A binder for this site on an HD/PDEase domain-containing protein has to fit a surface crowded with charge. A lysine- and arginine-rich loop lies near acidic helical residues, with a partly nonpolar patch alongside, so charges must be paired without burying any that lack a partner.

Target sequence: MMEERILAAKQYVKTLFADRADGHDVEHTLRVYTNAMRIAQAEGPCDLEIVGLSALLHDADDDKLFQTENHANARKFLEEIGTPKNQIEQICRVINAVSFSKNRGKHPETLEGKIVQDADRLDAIGAVGIARTFSYGGHKGRPLTDTVQHFHDKLLLLKDEMNTETAKQMAESRHQFLITFLKELEKELD

Starting design, a 64-residue minibinder: MSLSEMNRLLRARYAEISARYDANGGKDTPEIEAAVAINQEEWDEYDEEKRRRRERGEDDDDFF

Predicted starting complex, target first:
């Protein structure tokens, strides 16, 4: 049943990041899942199980967190819950396209991949995106101006790089909040 | 060249290739395919350089 497989994936991700990462990675993943399912329901026919599992597993092999190859963590989990081999390949293809493409302005070729990429990009903008970006920059010891430059180099472009109309609509208010935030910040740094 | 400058240049090149693809009615040509392959090789080198800097303990300009 899809419900059981999604619940298993959520538990897997919670366990996976508890051992190696803080709870922020789990919360990001769960927000991406929520975004992806919302987009998928509005966009028309797609494989909801591929979307949901790909969203939950998209960071399972992130090279900033893990030293795996060929989606080993995601593959192992999917095999353990009895996922058909062809579905495993579809999910890994989606995850690969999302990870490879997200910083490059590229779009996945499948609708499921487009949905998951949009869902992930939405979490990089708006209020949560601002908080995440400065938290990460602070953790890396970066000057404030480097973090501000990242908004201009990438985050302010994401609204127009969304694949789906649903994600474009969801991105509008998040994008405007980024602009408002930067205008206030620029005044205070002046 | 910083990683941020490399990223910006590679994104611009992809955008130009994408525009050529769209102008061709969303159809590949041997020239578009060759440009995509070169762009992918350049992105692979960018990723490898990020990895090398990370291994050396240097800032890789990356975000989450």
């Amino acid at each position: 049943m899809m419900e059981e497989r999604i619940l298993a994936a959520k538990q897997y991700v919670k366990t996976l990041f508890a051992d190696r990462a803080d709870g922020h990675d789990v919360e990001h993943t769960l927000r991406v899942y929520t975004n992806a399912m919302r987009i998928a329901q509005a966009e028309g026919p797609c494989d909801l199980e591929i979307v949901g599992l790909s969203a939950l597993l998209h960071d399972a092999d992130d090279d900033k967190l893990f030293q795996t190859e060929n989606h080993a963590n995601a593959r192992k989990f999917l095999e353990e819950i009895g996922t058909p081999k062809n579905q495993i390949e579809q999910i890994c293809r989606v995850i690969n396209a999302v990870s490879f493409s997200k910083n490059r302005g590229k779009h996945p070729e499948t609708l499921e991949g487009k949905i998951v990429q949009d869902a992930d990009r939405l979490d990089a903008i708006g209020a949560v995106g601002i908080a995440r970006t400065f938290s990460y920059g602070g953790h890396k010891g970066r000057p404030l101006t480097d973090t501000v430059q990242h908004f201009h180099d990438k985050l302010l472009l994401l609204k127009d790089e969304m694949n789906t109309e649903t994600a474009k609509q969801m991105a509008e208010s998040r994008h405007q909040f980024l602009i408002t935030f930067l205008k206030e910040l620029e005044k205070e740094l002046d | 060249m910083s990683l941020s400058e490399m990223n910006r240049l590679l994104r611009a090149r992809y955008a130009e290739i994408s525009a050529r693809y769209d102008a061709n009615g969303g159809k590949d040509t041997p020239e578009i395919e060759a440009a995509v392959a070169i762009n992918q090789e350049e992105w692979d080198e960018y990723d490898e350089e990020k990895r090398r800097r990370r291994e050396r303990g240097e800032d890789d300009d990356d975000f989450f």

All structures and binding outcomes here were computed, and none was measured. Each candidate was compared with the parent, the best design up to that point. Swapped residues belong to the binder, and the partners they touch belong to the target.

The first candidate combined A15→I, N39→L and F63→W. A15 had no stable contact, N39 hydrogen-bonded to K106, and F63, in the binder's tail, lay against T133, Y136, T147 and H150. Predicted binding was improved, and this became the parent. In a shifted pose, I15 met L157, D160 and E161, L39 rested on G105, and W63 extended its reach to G137, R142 and D146. Added nonpolar surface probably helped, though no swap could be credited alone.

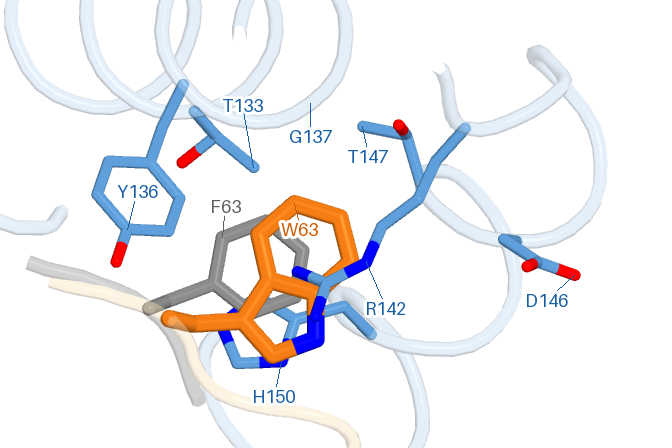
F63→W among target T133, Y136, R142, T147 and H150, with the old side chain gray, the new one orange and target residues blue. Here and below, any dashes link polar atoms that lie close in one sampled model; the text follows the consensus of the predictions, so the two can differ.

Next came Q40→E, Y46→L and D60→E. Q40 leaned on R104, Y46 had no lasting partner, and D60 formed a salt bridge with R142. The calculation disfavored the set. E40 gained salt bridges to R104 and K106, L46 stayed unengaged, and E60 lost R142. The new ion pairs apparently did not repay the other changes.

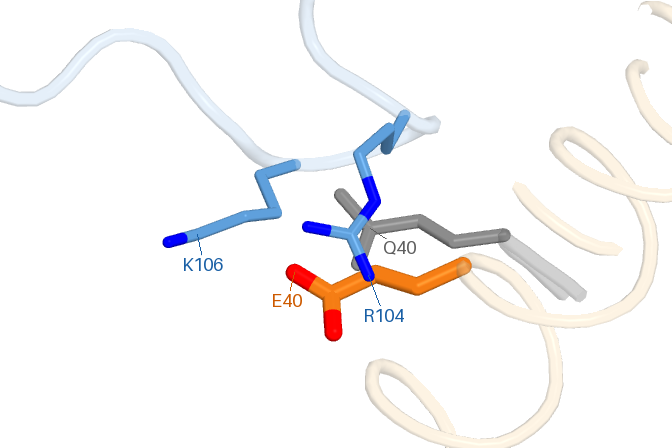
Q40→E beside target R104 and K106.

Y14→S and W43→T replaced two aromatics, Y14 lying against G105 and E161, and W43 against F100 and R104. The modelled interface deteriorated. S14 touched only F100 and T43 only S101, suggesting that small side chains could not cover the loop as the rings had.

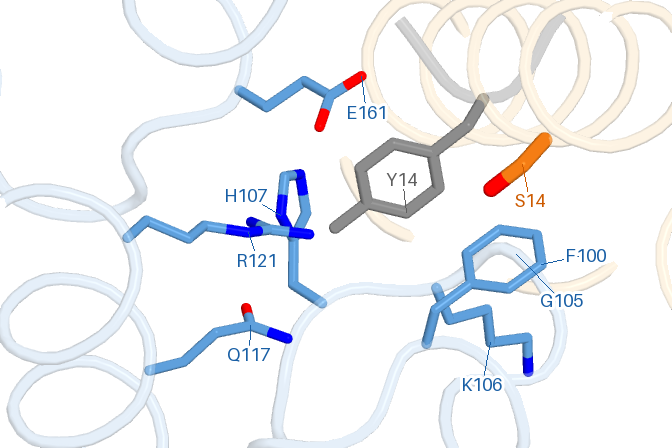
Y14→S near target F100, G105 and E161.

Y14→E changed that same tyrosine alone. The predicted effect was strongly negative, and no reliable pose emerged. Losing the ring while placing a carboxylate near the target's E161 was a plausible cause.

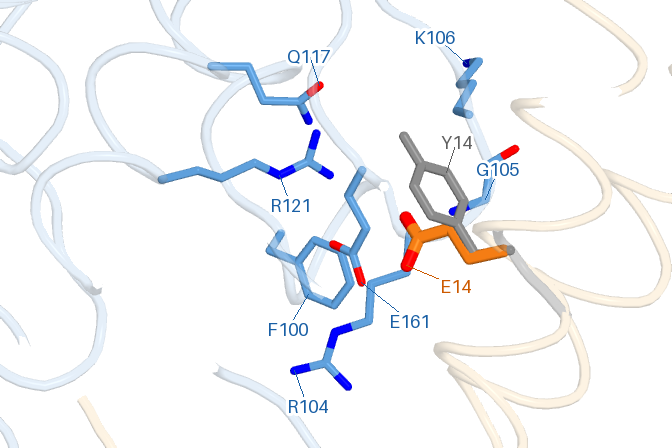
Y14→E overlaid on the parent's pose, near target G105, K106 and E161.

V36→Q was paired with D62→V. V36 grazed K106, while D62 made a salt bridge to K64 and hydrogen-bonded to Y136 and, through its backbone, R142. Predicted binding was greatly improved, and both swaps were carried forward. Q36 lay along G105 and K106, and V62 kept the backbone bond and contact with K64. The binder's Q40 also gained hydrogen bonds to the backbone of R104 and G105, and its Y21 one to K114. Better seating of the loop may explain the gain, which came despite a lost salt bridge.

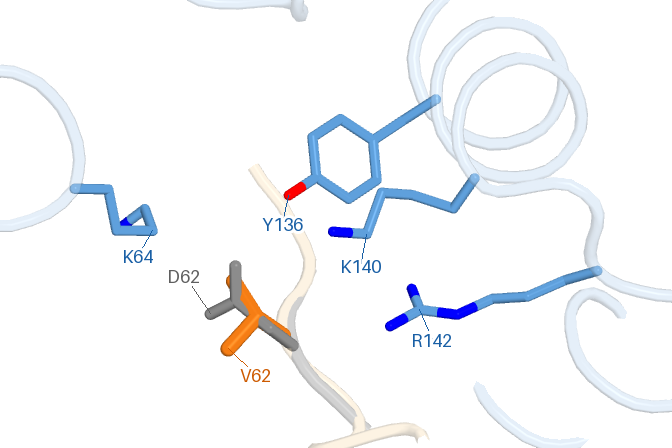
D62→V with target K64, Y136 and R142.

S4→K, R11→D and I15→H all fell in the first helix. S4 hydrogen-bonded to D153, R11 paired with E161, and I15 covered L157, D160 and E161. The calculation heavily disfavored this candidate and could not place it with confidence. Charge reversal opposite E161 and a polar ring against L157 were both suspects.

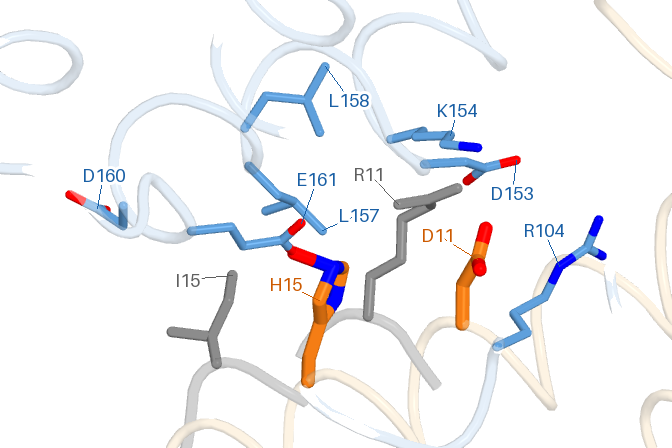
R11→D and I15→H near target K154, L157, D160 and E161.

Another candidate carried N7→D, Q36→M and D47→N. N7 brushed D153 and K154, Q36 lay on G105 and K106, and D47 formed a salt bridge with R104. Predicted binding was sharply reduced. With no dependable pose, the cause was uncertain, but N47 lacked the charge to match R104, and D7 may have been repelled by D153.

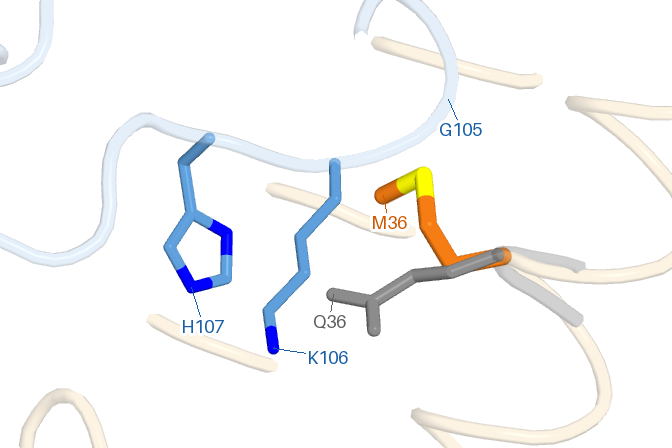
Q36→M overlaid on the parent's pose, beside target G105, K106 and H107.

Y14→Q put a neutral amide in place of the ring resting on G105, K106 and E161. It was predicted to weaken binding greatly. Q14 only skimmed R104, R121 and E161. Since serine, glutamate and glutamine had all featured in losses here, the position seemed to need the ring's broad face, whatever the replacement's charge.

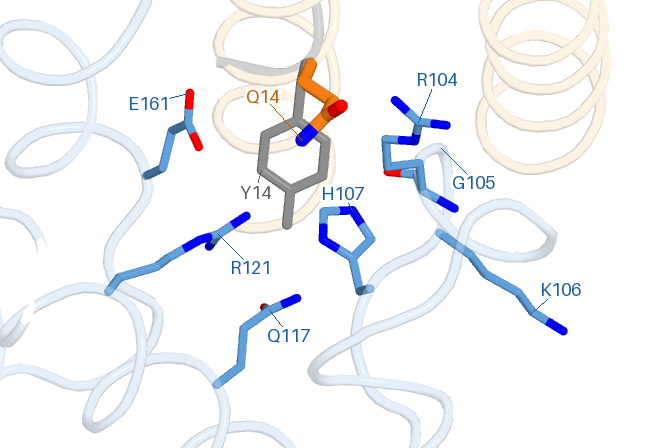
Y14→Q among target R104, G105, K106, R121 and E161.

Y21→H came with Q40→Y. Y21 hydrogen-bonded to H107 and K114, and Q40 to the backbone of S101, R104 and G105. The modelled interface deteriorated markedly. H21 held no partner, Y40 merely rested on K106, and the binder's Q36 and L39 came off the loop. The lost hydrogen bonds had probably kept that loop in register.

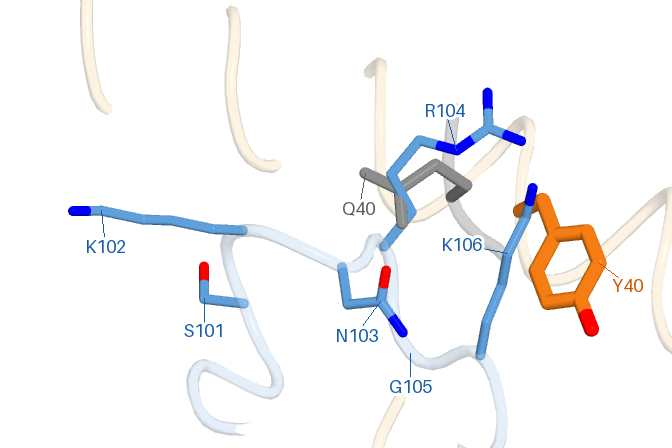
Q40→Y against the target loop from S101 to K106.

A12→E altered a position with no regular target contact. The predicted effect was positive, making this the new parent. E12 only brushed L157, and the binder's R11 gained packing against E161. These small changes did not clearly explain the benefit.

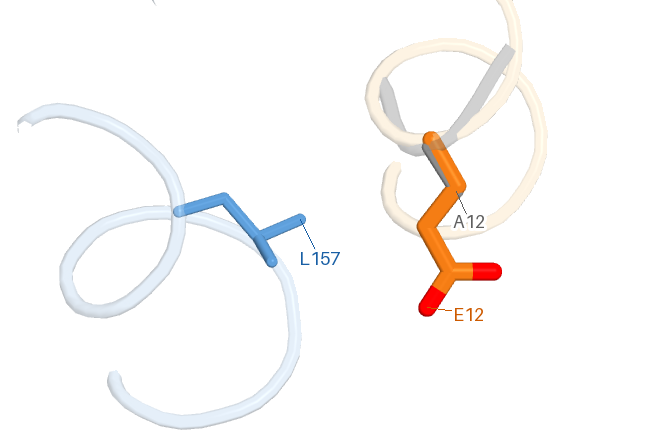
A12→E near target L157.

R8→L, Y21→V and D59→E were tried together. R8 formed a salt bridge with D153, Y21 engaged H107 and K114, and D59 paired with R142. Predicted binding fell steeply. L8 made only glancing contact with H152 and L157, while V21 and E59 had no stable partners. Losing polar anchors across the site likely outweighed the hydrogen bonds gained elsewhere in the first helix.

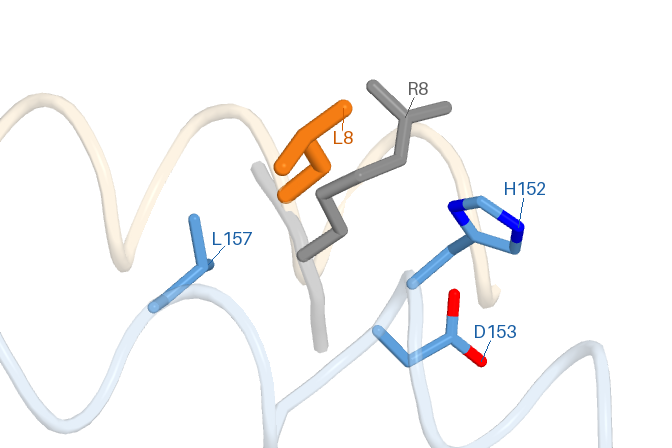
R8→L near target H152, D153 and L157.

R8→Y and Q40→N changed the partner of D153 and the glutamine bonded to the loop backbone. The pair was disfavored by the calculation. Y8 lay on D153 and L157 without a salt bridge, and N40 kept its bond to R104 but lost those to S101 and G105. Asparagine, one carbon shorter, probably lacked the reach.

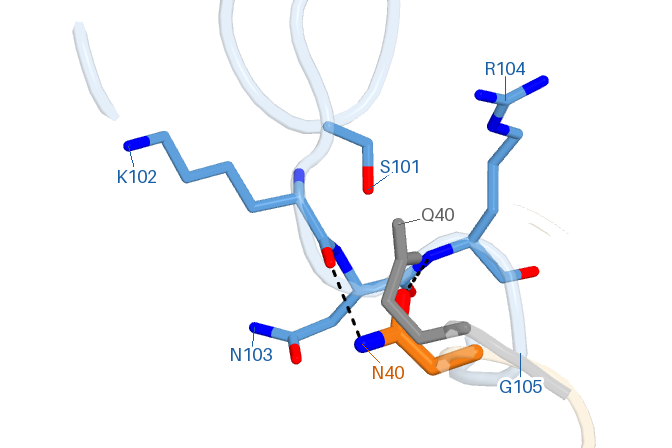
Q40→N beside target S101, N103, R104 and G105.

N7→M, D28→L and D47→S followed. N7 lightly touched D153 and K154, D28 grazed H107, and D47 paired with R104. The predicted effect was severely negative, leaving no trustworthy pose. The R104 salt bridge was the clearest thing removed, although both candidates lacking D47 had also changed N7.

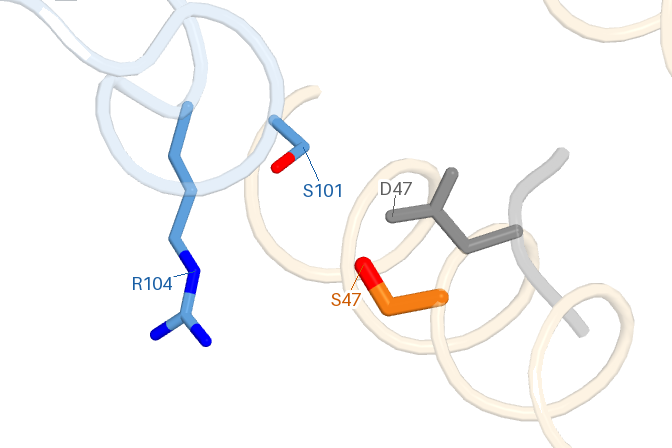
D47→S with target S101 and R104.

L39→V shortened the side chain resting on G105. It was predicted to weaken binding. V39 scarcely reached the glycine, which has no side chain to close the gap, so leucine's length probably mattered.

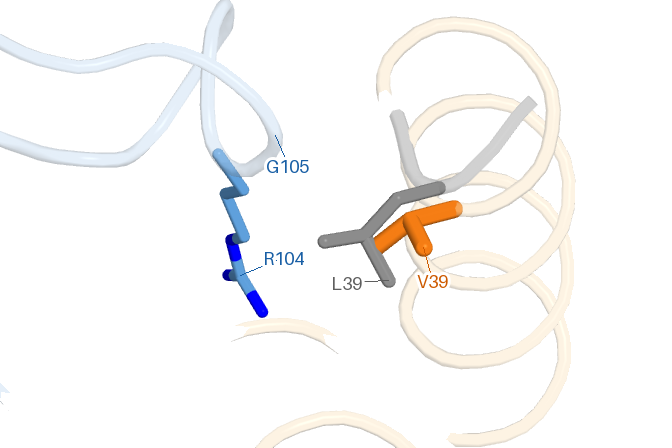
L39→V near target R104 and G105.

Q40→E was then tested alone, where the parent's glutamine bonded to the backbone of S101, R104 and G105. Predicted binding was greatly reduced. E40 lay against R104 and K106 with none of those bonds, and the binder's Y21 lost its bond to K114. Glutamine's amide can donate hydrogen bonds to backbone carbonyls and a carboxylate cannot, which apparently counted for more than the loop's positive charge.

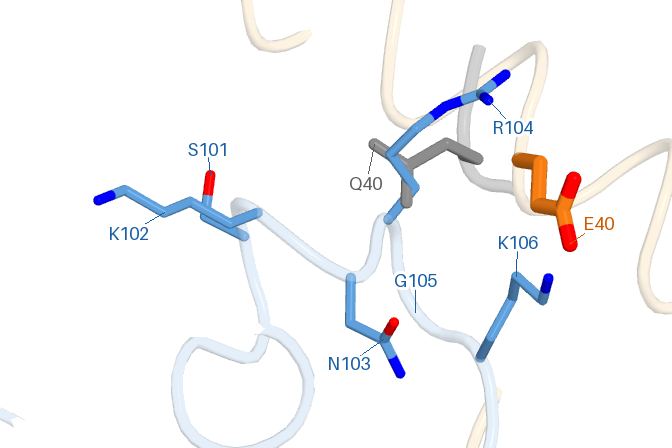
Q40→E along the target loop from S101 to K106.

R8→I, Y21→L and Q40→H replaced the polar partners of D153, K114 and the loop backbone. The calculation strongly disfavored them. I8 still touched D153, L21 touched H107, and H40 lay on R104 and K106, but the salt bridge and side-chain hydrogen bonds were gone. Contact alone seemed a poor substitute.

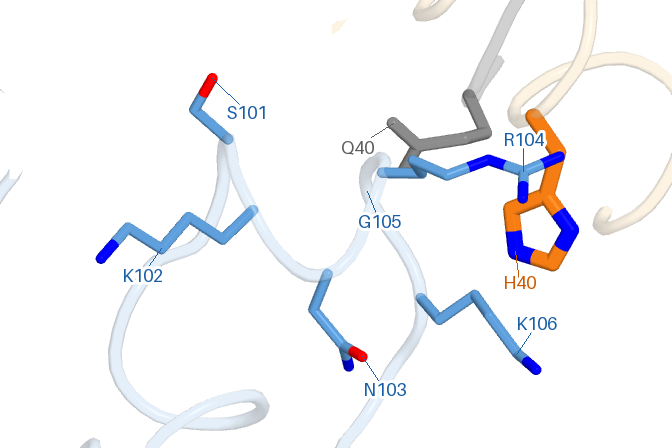
Q40→H along the target loop from S101 to K106.

The best design overall carried A12→E, A15→I, V36→Q, N39→L, D62→V and F63→W. Its modelled interface was confident, and its predicted binding was far better than the start's.

Final sequence: MSLSEMNRLLRERYIEISARYDANGGKDTPEIEAAQAILQEEWDEYDEEKRRRRERGEDDDVWF

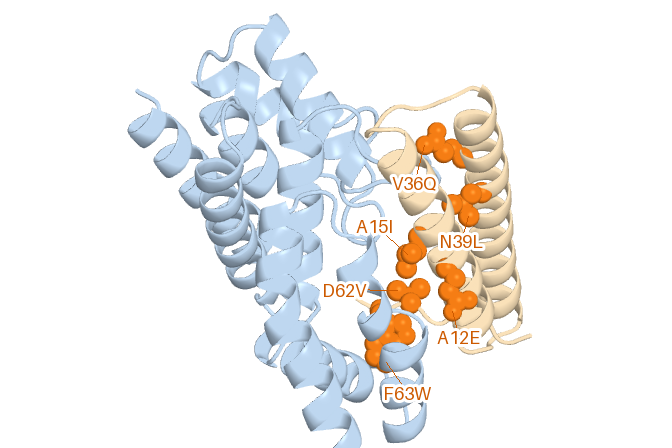
The final complex, with the target pale blue, the binder pale orange and side chains that differ from the start shown as orange spheres.

The predictions favor a binder that grips the target's S101–H107 loop with an aromatic ring at 14, a full-length leucine at 39 and a glutamine at 40 for the backbone. Single swaps supported these choices, along with the unexplained glutamate at 12.

Less directly, they favor R8 and R11 opposite the target's D153 and E161, D47 opposite R104, and short aspartates at 59 and 60 for R142. They also favor nonpolar I15 on L157, Y21 reaching K114, Q36 and W43 along the loop, and V62 and W63 in the tail. W63 shared the target's T133 and Y136 patch with the binder's F64, which was never varied. The changes to avoid are removing the ring at 14, shortening 39 or 40, trading polar anchors for plain packing, and putting an acid at 40 simply because the loop is basic.